# A minibinder against a peptidoglycan DD-metalloendopeptidase family protein

A tyrosine on a short strand is the only aromatic landmark of this site, apart from one histidine. The target is a peptidoglycan DD-metalloendopeptidase family protein from Phenylobacterium sp., and the sequence here may be a single domain of it. Every structure and binding outcome below comes from computation, with nothing measured at the bench.

Target: REHEGVDYVATAGQTVTAPISGYVSKIGYAYPDDQTLRFVEIDNPALHLTARVFYVDPGVAVGDAVAIGHPIGAAHSLQQRYRGITDHVHLEIAEAGQKVDAQRLILARNETVPVEAAGD

Starting binder: DEELFRQARREARKLQREARKRGIIMTVTIQQIGDLILIDALADGRLTLYIYRRVNGRLELIRVEPVQ

Modelled complex:
């Protein structure tokens, strides 16, 4: 069973969040002939994971640290390139340089612990 | 496993409280992969990974590793 990546529906402008914790290692373009469709790459060398989140207008910069669930940008409309397609985000995750089934890692249970106000 | 997450939240809140005593706001995310609980702590632009395993129904910290 091969999943080269995971697509999930995202309305243009919808907040996109980090699928793994790590450091933003690259802001790039999904296609060489299209400067409007970009990706955010997050690298976690402690877990040997690299994620690329495609079709996102970045809200982070290379070098930024992110945790799972933190905003990294906003979904970009696919309609200019793919008229009529359902807008979505595309995610690829690699472990030790090899693409892995990103859905298994995304479906792993996770939660962010809220920061308590001072005086709690 | 709901019990493991409950224990992990207690550990995460301890980390946040210790950071707050030093004036540091720490963001913590808990993830379960198999029998391991991973706690990602983000503070001052640095990530630290705390890895726990389940031992007799309790979390045991087995490794603390800076994410570099």
């Amino acid at each position: 069973r091969e999943h080269e990546g995971v697509d999930y529906v995202a309305t243009a402008g919808q907040t996109v969040t980090a699928p793994i914790s790590g450091y933003v290692s690259k802001i790039g373009y999904a296609y060489p002939d299209d400067q409007t469709l970009r990706f955010v790459e997050i690298d976690n060398p402690a877990l040997h994971l690299t994620a690329r989140v495609f079709y996102v207008d970045p809200g982070v910069a290379v070098g930024d640290a992110v945790a799972i669930g933190h905003p990294i940008g906003a979904a970009h409309s696919l309609q200019q390139r793919y008229r009529g397609i359902t807008d979505h985000v595309h995610l690829e995750i690699a472990e030790a340089g090899q693409k892995v089934d990103a859905q298994r890692l995304i479906l792993a249970r996770n939660e962010t612990v809220p920061v308590e106000a001072a005086g709690d | 496993d709901e019990e493991l997450f409950r224990q992990a939240r207690r550990e995460a809140r301890k980390l946040q409280r210790e950071a707050r005593k030093r004036g540091i706001i720490m963001t913590v995310t808990i993830q379960q992969i198999g029998d391991l609980i991973l706690i990602d702590a983000l503070a001052d632009g640095r990530l630290t990974l705390y890895i726990y395993r389940r031992v007799n129904g309790r979390l045991e910290l087995i490794r603390v590793e800076p994410v570099q």

The tyrosine is target Y23. It sits in a patch with target S21, G22, the loop from N44 to L47 and the stretch from A65 to I68, and the 68-residue binder lays its sheet across this patch. The binder's first strand also pairs with the backbone of target R109, E111 and V113, while the binder's helix covers their side chains.

Each trial mutates the incumbent, meaning the best design so far, and is compared with it. Mutated positions always belong to the binder.

## The sheet face and the helix

Trial 1 combines Q to Y at position 31 with L to S at position 42. Binder Q31, on the first strand, rests against target N110, and binder L42, on the second, covers target A65 and V66. Predicted binding for this variant is far weaker than the incumbent's. The complex cannot be modelled reliably, so the new contacts are unknown. Serine may leave a nonpolar patch uncovered, or tyrosine may crowd the paired strands, but the two effects cannot be separated.

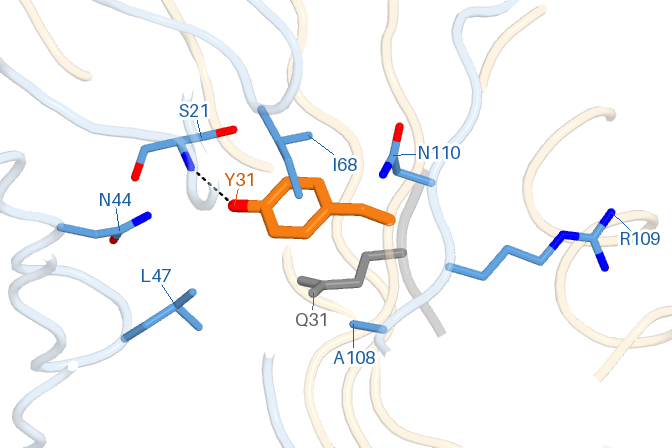
Q to Y at position 31 near target N110, R109 and I68, with the old side chain in gray, the new one in orange and target residues in blue. Each close-up shows one of several predicted models, with close polar atoms joined by dashes; the discussion ignores those that don't recur across predictions.

Trial 2 changes K to R at position 21, a helix position with no lasting contact to the target. Under this mutation, the interaction is expected to be essentially unaffected. The arginine also stays clear of the target, although binder R13 now touches target E116. Exchanging one positive side chain for another away from the interface probably changes little.

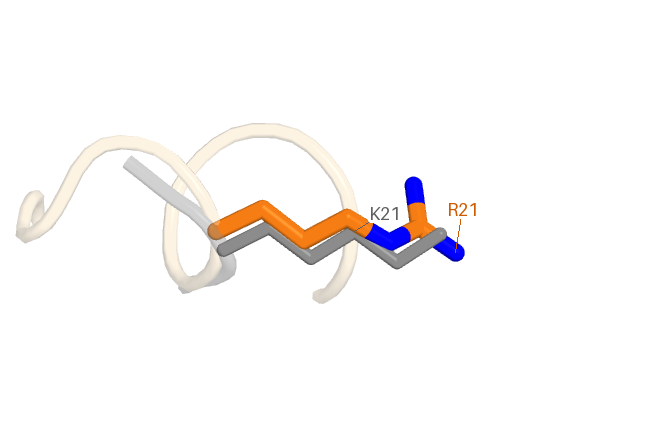
K to R at position 21, with no target residue near enough to draw.

Trial 3 changes D to I at position 40, on the second strand, where the aspartate lies against target S21 and hydrogen bonds to it. For predicted binding, this is likely a wash. Isoleucine still touches S21 but cannot make the hydrogen bond. Binder R20 gains a hydrogen bond to the backbone of target E116, while binder L42 loses target V66 and binder L47 loses target S21. The aspartate's bond appears dispensable, or its loss is offset.

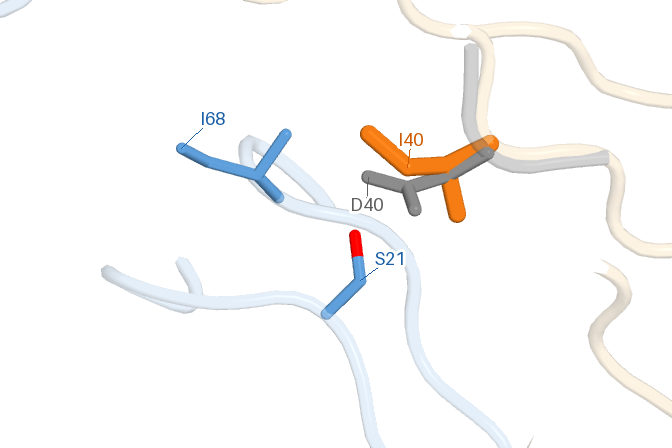
D to I at position 40, beside target S21 and I68.

Trial 4 changes L to I at position 38, a second-strand residue that leans on target L47. The computed effect on binding is neutral. Isoleucine, which branches closer to the backbone, only grazes that target leucine, and binder T29 picks up a hydrogen bond to target T112. Close packing at position 38 seems to matter little, unless the new bond compensates.

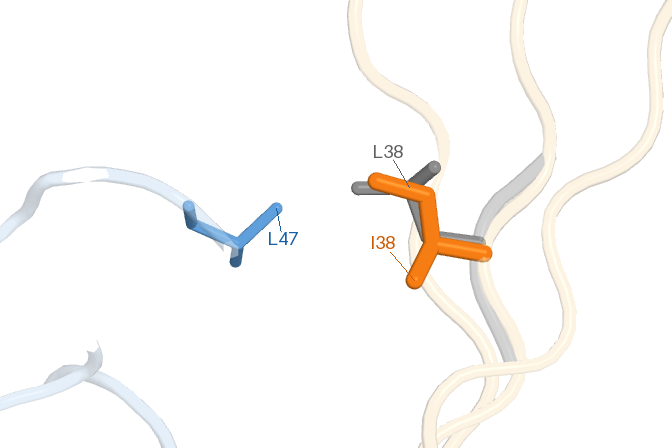
L to I at position 38, next to target L47.

Trial 5 changes L to F at position 47. This third-strand binder leucine nestles against target S21, G22 and Y23, and its backbone hydrogen bonds to Y23. The variant's modelled binding is far weaker than that of the incumbent. No trustworthy bound arrangement emerges. Because target G22 has no side chain, the leucine lies close to the target's backbone, and a plausible reading is that a larger, rigid ring cannot fit there without pushing the sheet away.

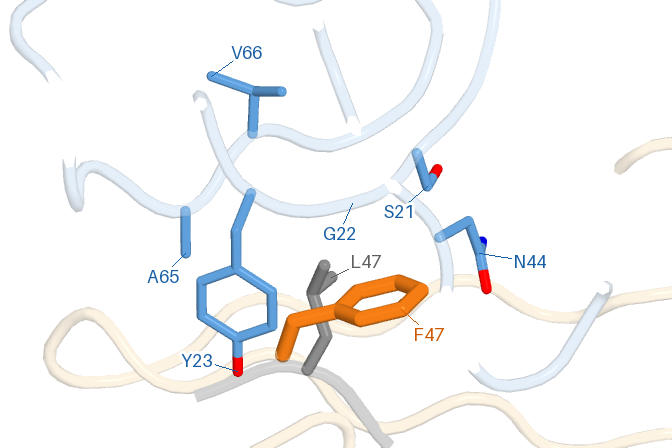
L to F at position 47, among target S21, G22, Y23 and A65.

## Along the paired strands

Trial 6 combines F to L at position 5 with Q to R at position 31. Binder F5 reaches from the helix onto target R109 and E111, and binder Q31 touches target N110. With both mutations, the interaction is predicted to be disfavoured. The binder's placement is too uncertain to read contacts from. Leucine offers less surface than the ring, and arginine adds positive charge near target R109, so either could contribute. Position 31 has now changed in two weaker variants, but never alone.

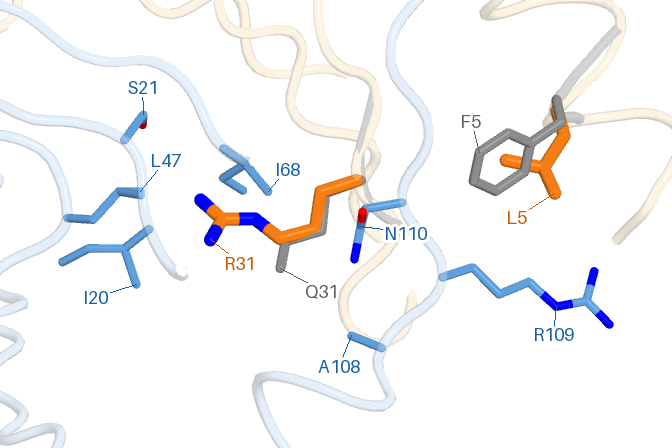
Q to R at position 31 and F to L at position 5, with target A108, R109 and N110 among the residues drawn.

Trial 7 changes I to L at position 33, a first-strand residue that only brushes target A108. The prediction makes this a likely draw. Leucine reaches target L105, in a short helix, while binder L42 slips off target V66. One nonpolar contact seems to be traded for another. The starting design remains the incumbent.

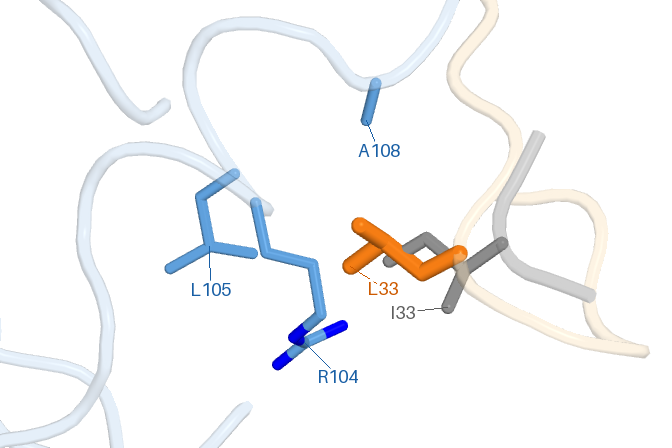
I to L at position 33, near target R104, L105 and A108.

Trial 8 changes F to W at position 5, where the phenylalanine covers target R109 and E111. Its predicted effect is neither favorable nor unfavorable. Tryptophan keeps those contacts and extends to target N110. Binder T29 again bonds to target T112, and binder Q31 meets target A108. There appears to be room for a larger ring over these long, exposed side chains, but the added surface brings no clear gain.

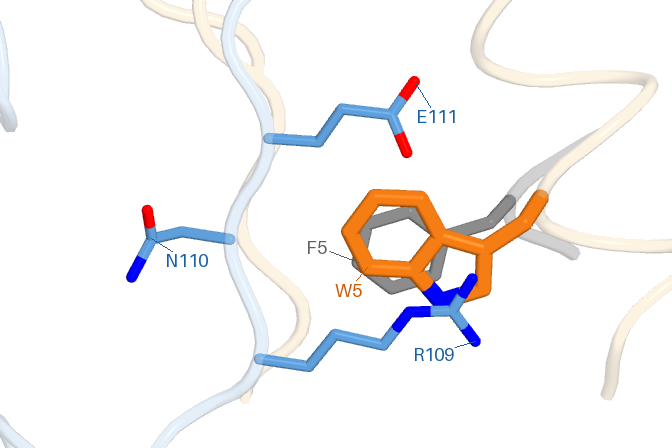
F to W at position 5, over target R109, N110 and E111.

## Around target S21 and A65

Trial 9 changes D to H at position 40, replacing the aspartate that touches and hydrogen bonds to target S21. This variant is predicted to bind more strongly than the incumbent, and takes its place. Histidine preserves both interactions with S21 and also lies against target I68. Binder T29 forms hydrogen bonds to target T112 and to the backbone of target I68.

Aspartate supplies a polar partner here and isoleucine supplies nonpolar surface, and those two perform alike. Histidine probably does better by offering both at once. The T29 bond to T112 is an unlikely explanation by itself, since it also appears in neutral trials 4 and 8.

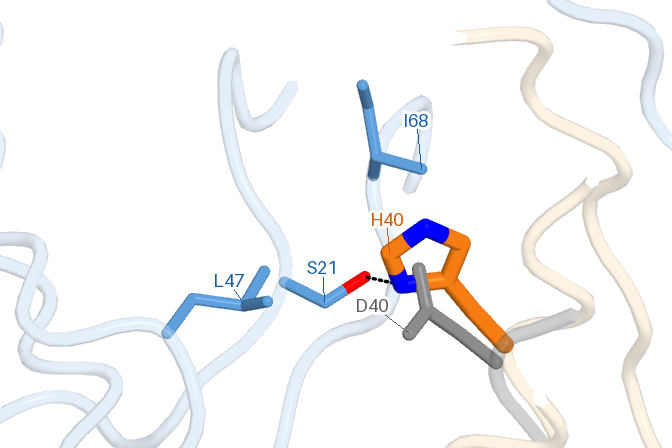
D to H at position 40, with target S21, L47 and I68.

Trial 10, built on the H40 design, combines E to Y at position 2 with L to R at position 42. Binder E2 forms a salt bridge from the helix to target R109, and binder L42 sits on target A65 and V66. The interaction is expected to be heavily disfavoured. Modelling yields no dependable complex. Tyrosine gives up the charge pairing, and arginine brings a long, charged side chain to a nonpolar spot. Both variants with a polar residue at position 42 fare badly, which suggests a need for hydrophobic character, though each carries a second mutation.

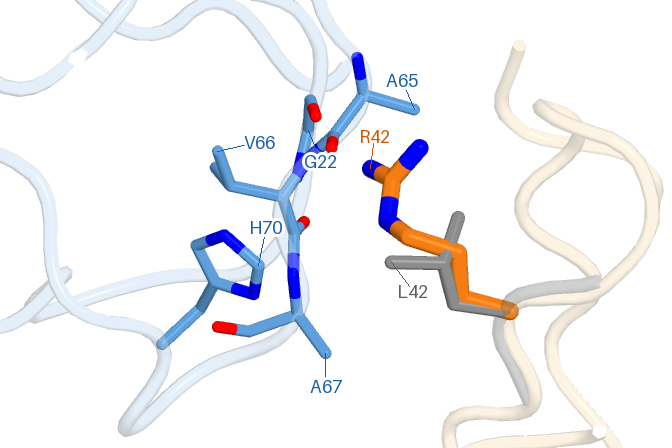
L to R at position 42, laid onto the earlier design's pose beside target G22, A65, V66 and A67.

## The margins of the sheet

Trial 11 combines I to L at position 33 with L to F at position 61, on the fourth strand. In the incumbent, neither residue holds a consistent contact with the target. By prediction the pair is an improvement, and both mutations are carried forward alongside H40. Binder L33 meets target L105, while F61 stays off the target. Binder L47 adds target A65 to its contacts, and binder Q68 settles against target Y23.

The leucine alone was neutral in trial 7, but that was before H40, and the phenylalanine is never tested alone. Neither can take the credit. A small adjustment in how the sheet sits is possible, but the contacts leave the cause open.

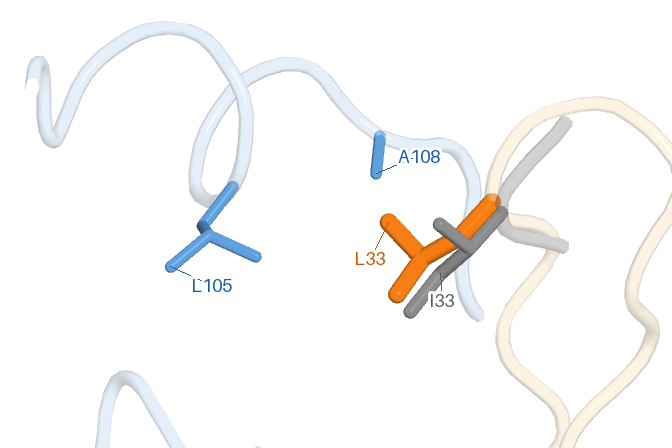
I to L at position 33, facing target L105 and A108.

Trial 12 changes E to M at position 65, a fourth-strand residue in contact with target A46. The modelled effect on binding is neutral. Methionine keeps that contact, while binder L33 loses target L105. An alanine's methyl group can meet the carbon stem of either side chain, which may be why the charge makes little difference.

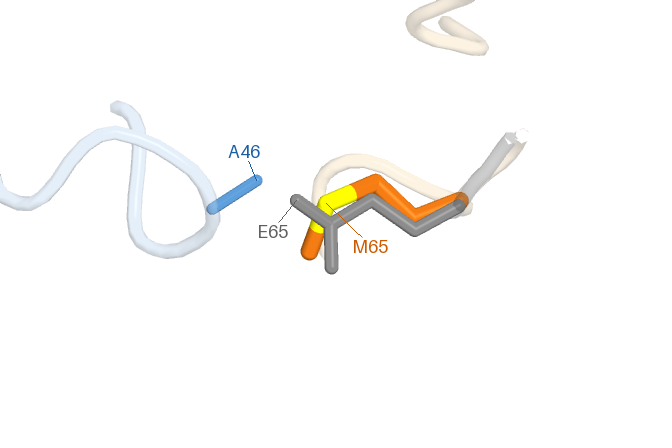
E to M at position 65, against target A46.

Trial 13 changes Q to F at position 68, the binder's C-terminal residue, which rests on target Y23. Binding is computed to be weaker than the incumbent's. Phenylalanine also touches Y23, but binder L47 loses target A65. Pairing two aromatic rings can be favorable, yet here the bulkier residue may shift the neighbouring sheet out of its closer fit.

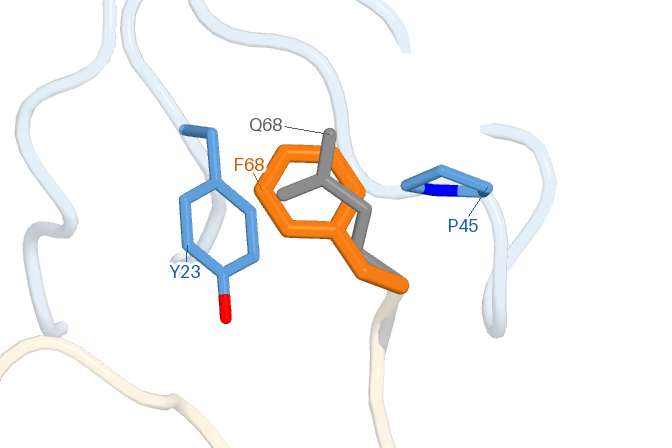
Q to F at position 68, beside target Y23 and P45.

## The first strand, its loop and the helix

Trial 14 changes Q to N at position 32, whose backbone hydrogen bonds to the backbone of target R109. Under this mutation, the predicted interaction is about the same. Asparagine keeps the bond, although binder E65 drifts from target A46. Since the link runs through the main chain, shortening the side chain by one carbon probably leaves it undisturbed.

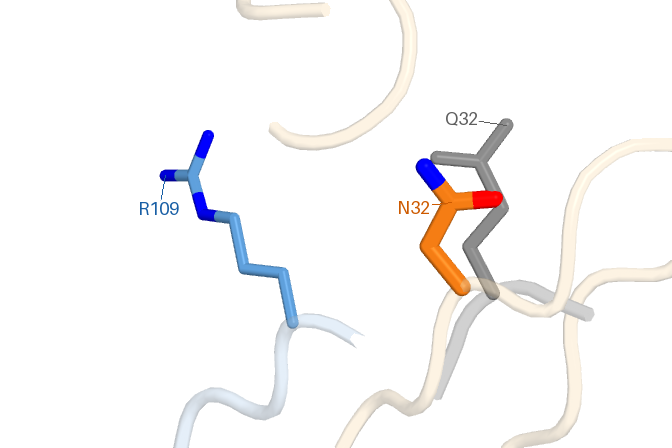
Q to N at position 32, alongside target R109.

Trial 15 changes T to V at position 29. In the incumbent, this first-strand threonine touches target I68 and hydrogen bonds to target T112. The mutation is likely a gain in predicted binding, and the variant becomes the incumbent. Valine gives up the hydrogen bond and fits against target I68, N110 and T112, while binder Q68 comes away from target Y23.

Valine has nearly the shape of threonine, with a methyl in place of the hydroxyl, and both suit a strand. The likely lesson is that this spot beside target I68 rewards nonpolar packing more than a hydrogen bond, which must repay the cost of stripping water from the hydroxyl.

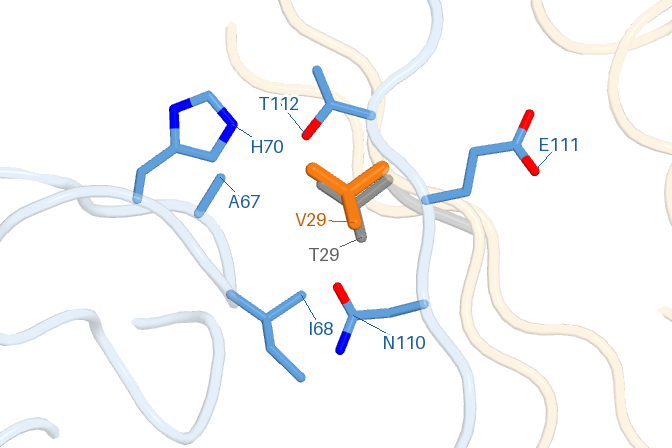
T to V at position 29, surrounded by target I68, N110 and T112.

Trial 16 changes I to A at position 25, in the loop before the first strand, where isoleucine touches target V115. The expected effect on binding is neutral. Alanine is too short to maintain the contact, so this peripheral packing apparently contributes little. The incumbent keeps I25.

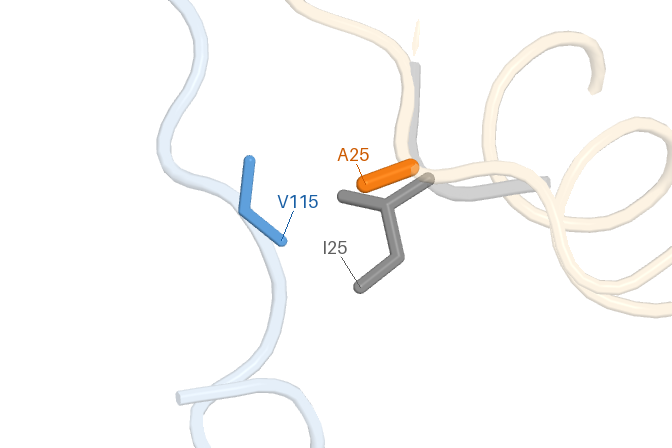
I to A at position 25, near target V115.

Trial 17 changes L to I at position 4, a helix residue without a persistent target contact. Predicted binding is on par with that of the incumbent. Isoleucine likewise makes no regular contact, as might be expected of a conservative exchange outside the interface.

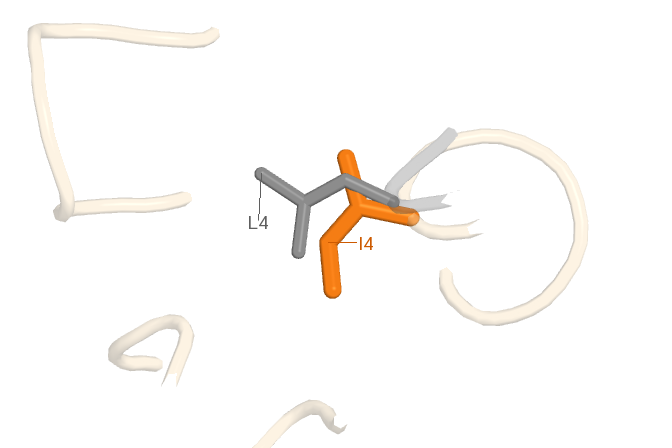
L to I at position 4, with no target residue within drawing range.

## The assembled interface

The best design overall comes from trial 15. It carries D to H at position 40, I to L at position 33, L to F at position 61 and T to V at position 29. Its predicted binding is far stronger than the starting design's, and its interface is modelled with confidence.

Final binder: DEELFRQARREARKLQREARKRGIIMTVVIQQLGDLILIHALADGRLTLYIYRRVNGRLEFIRVEPVQ

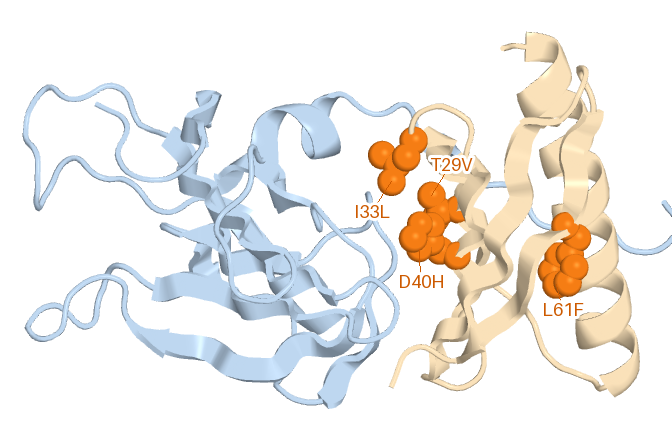
The whole final complex, with the target in pale blue, the binder in pale orange and the side chains that differ from the start as orange spheres.

The predictions favor a binder that pairs a strand with the target, using the backbones of binder positions 28, 30 and 32 against target V113, E111 and R109. Above that pairing, the helix supplies an aromatic ring at position 5, either F or W. It also places binder E2 opposite target R109, binder R9 opposite target E111 and binder R17 opposite target E116, though these salt bridges are not tested individually.

On the sheet, the clearest predicted gains lie around target I68. Position 29 favors a compact nonpolar side chain, and position 40 favors histidine, which can pack there while bonding to target S21. Leucine suits position 47, against target G22 and Y23, and a hydrophobic residue probably suits position 42, over target A65 and V66. Binder V67 covers target Y23, N44 and A46 but is never varied. Binder L33 and F61 help as a pair, while positions 4, 21, 25, 32, 38 and 65 tolerate the substitutions tried.

The predictions argue against phenylalanine at position 68 and, more strongly, at position 47. Polar or charged residues at position 42 and large replacements at position 31 also call for caution, although that evidence comes only from paired mutations.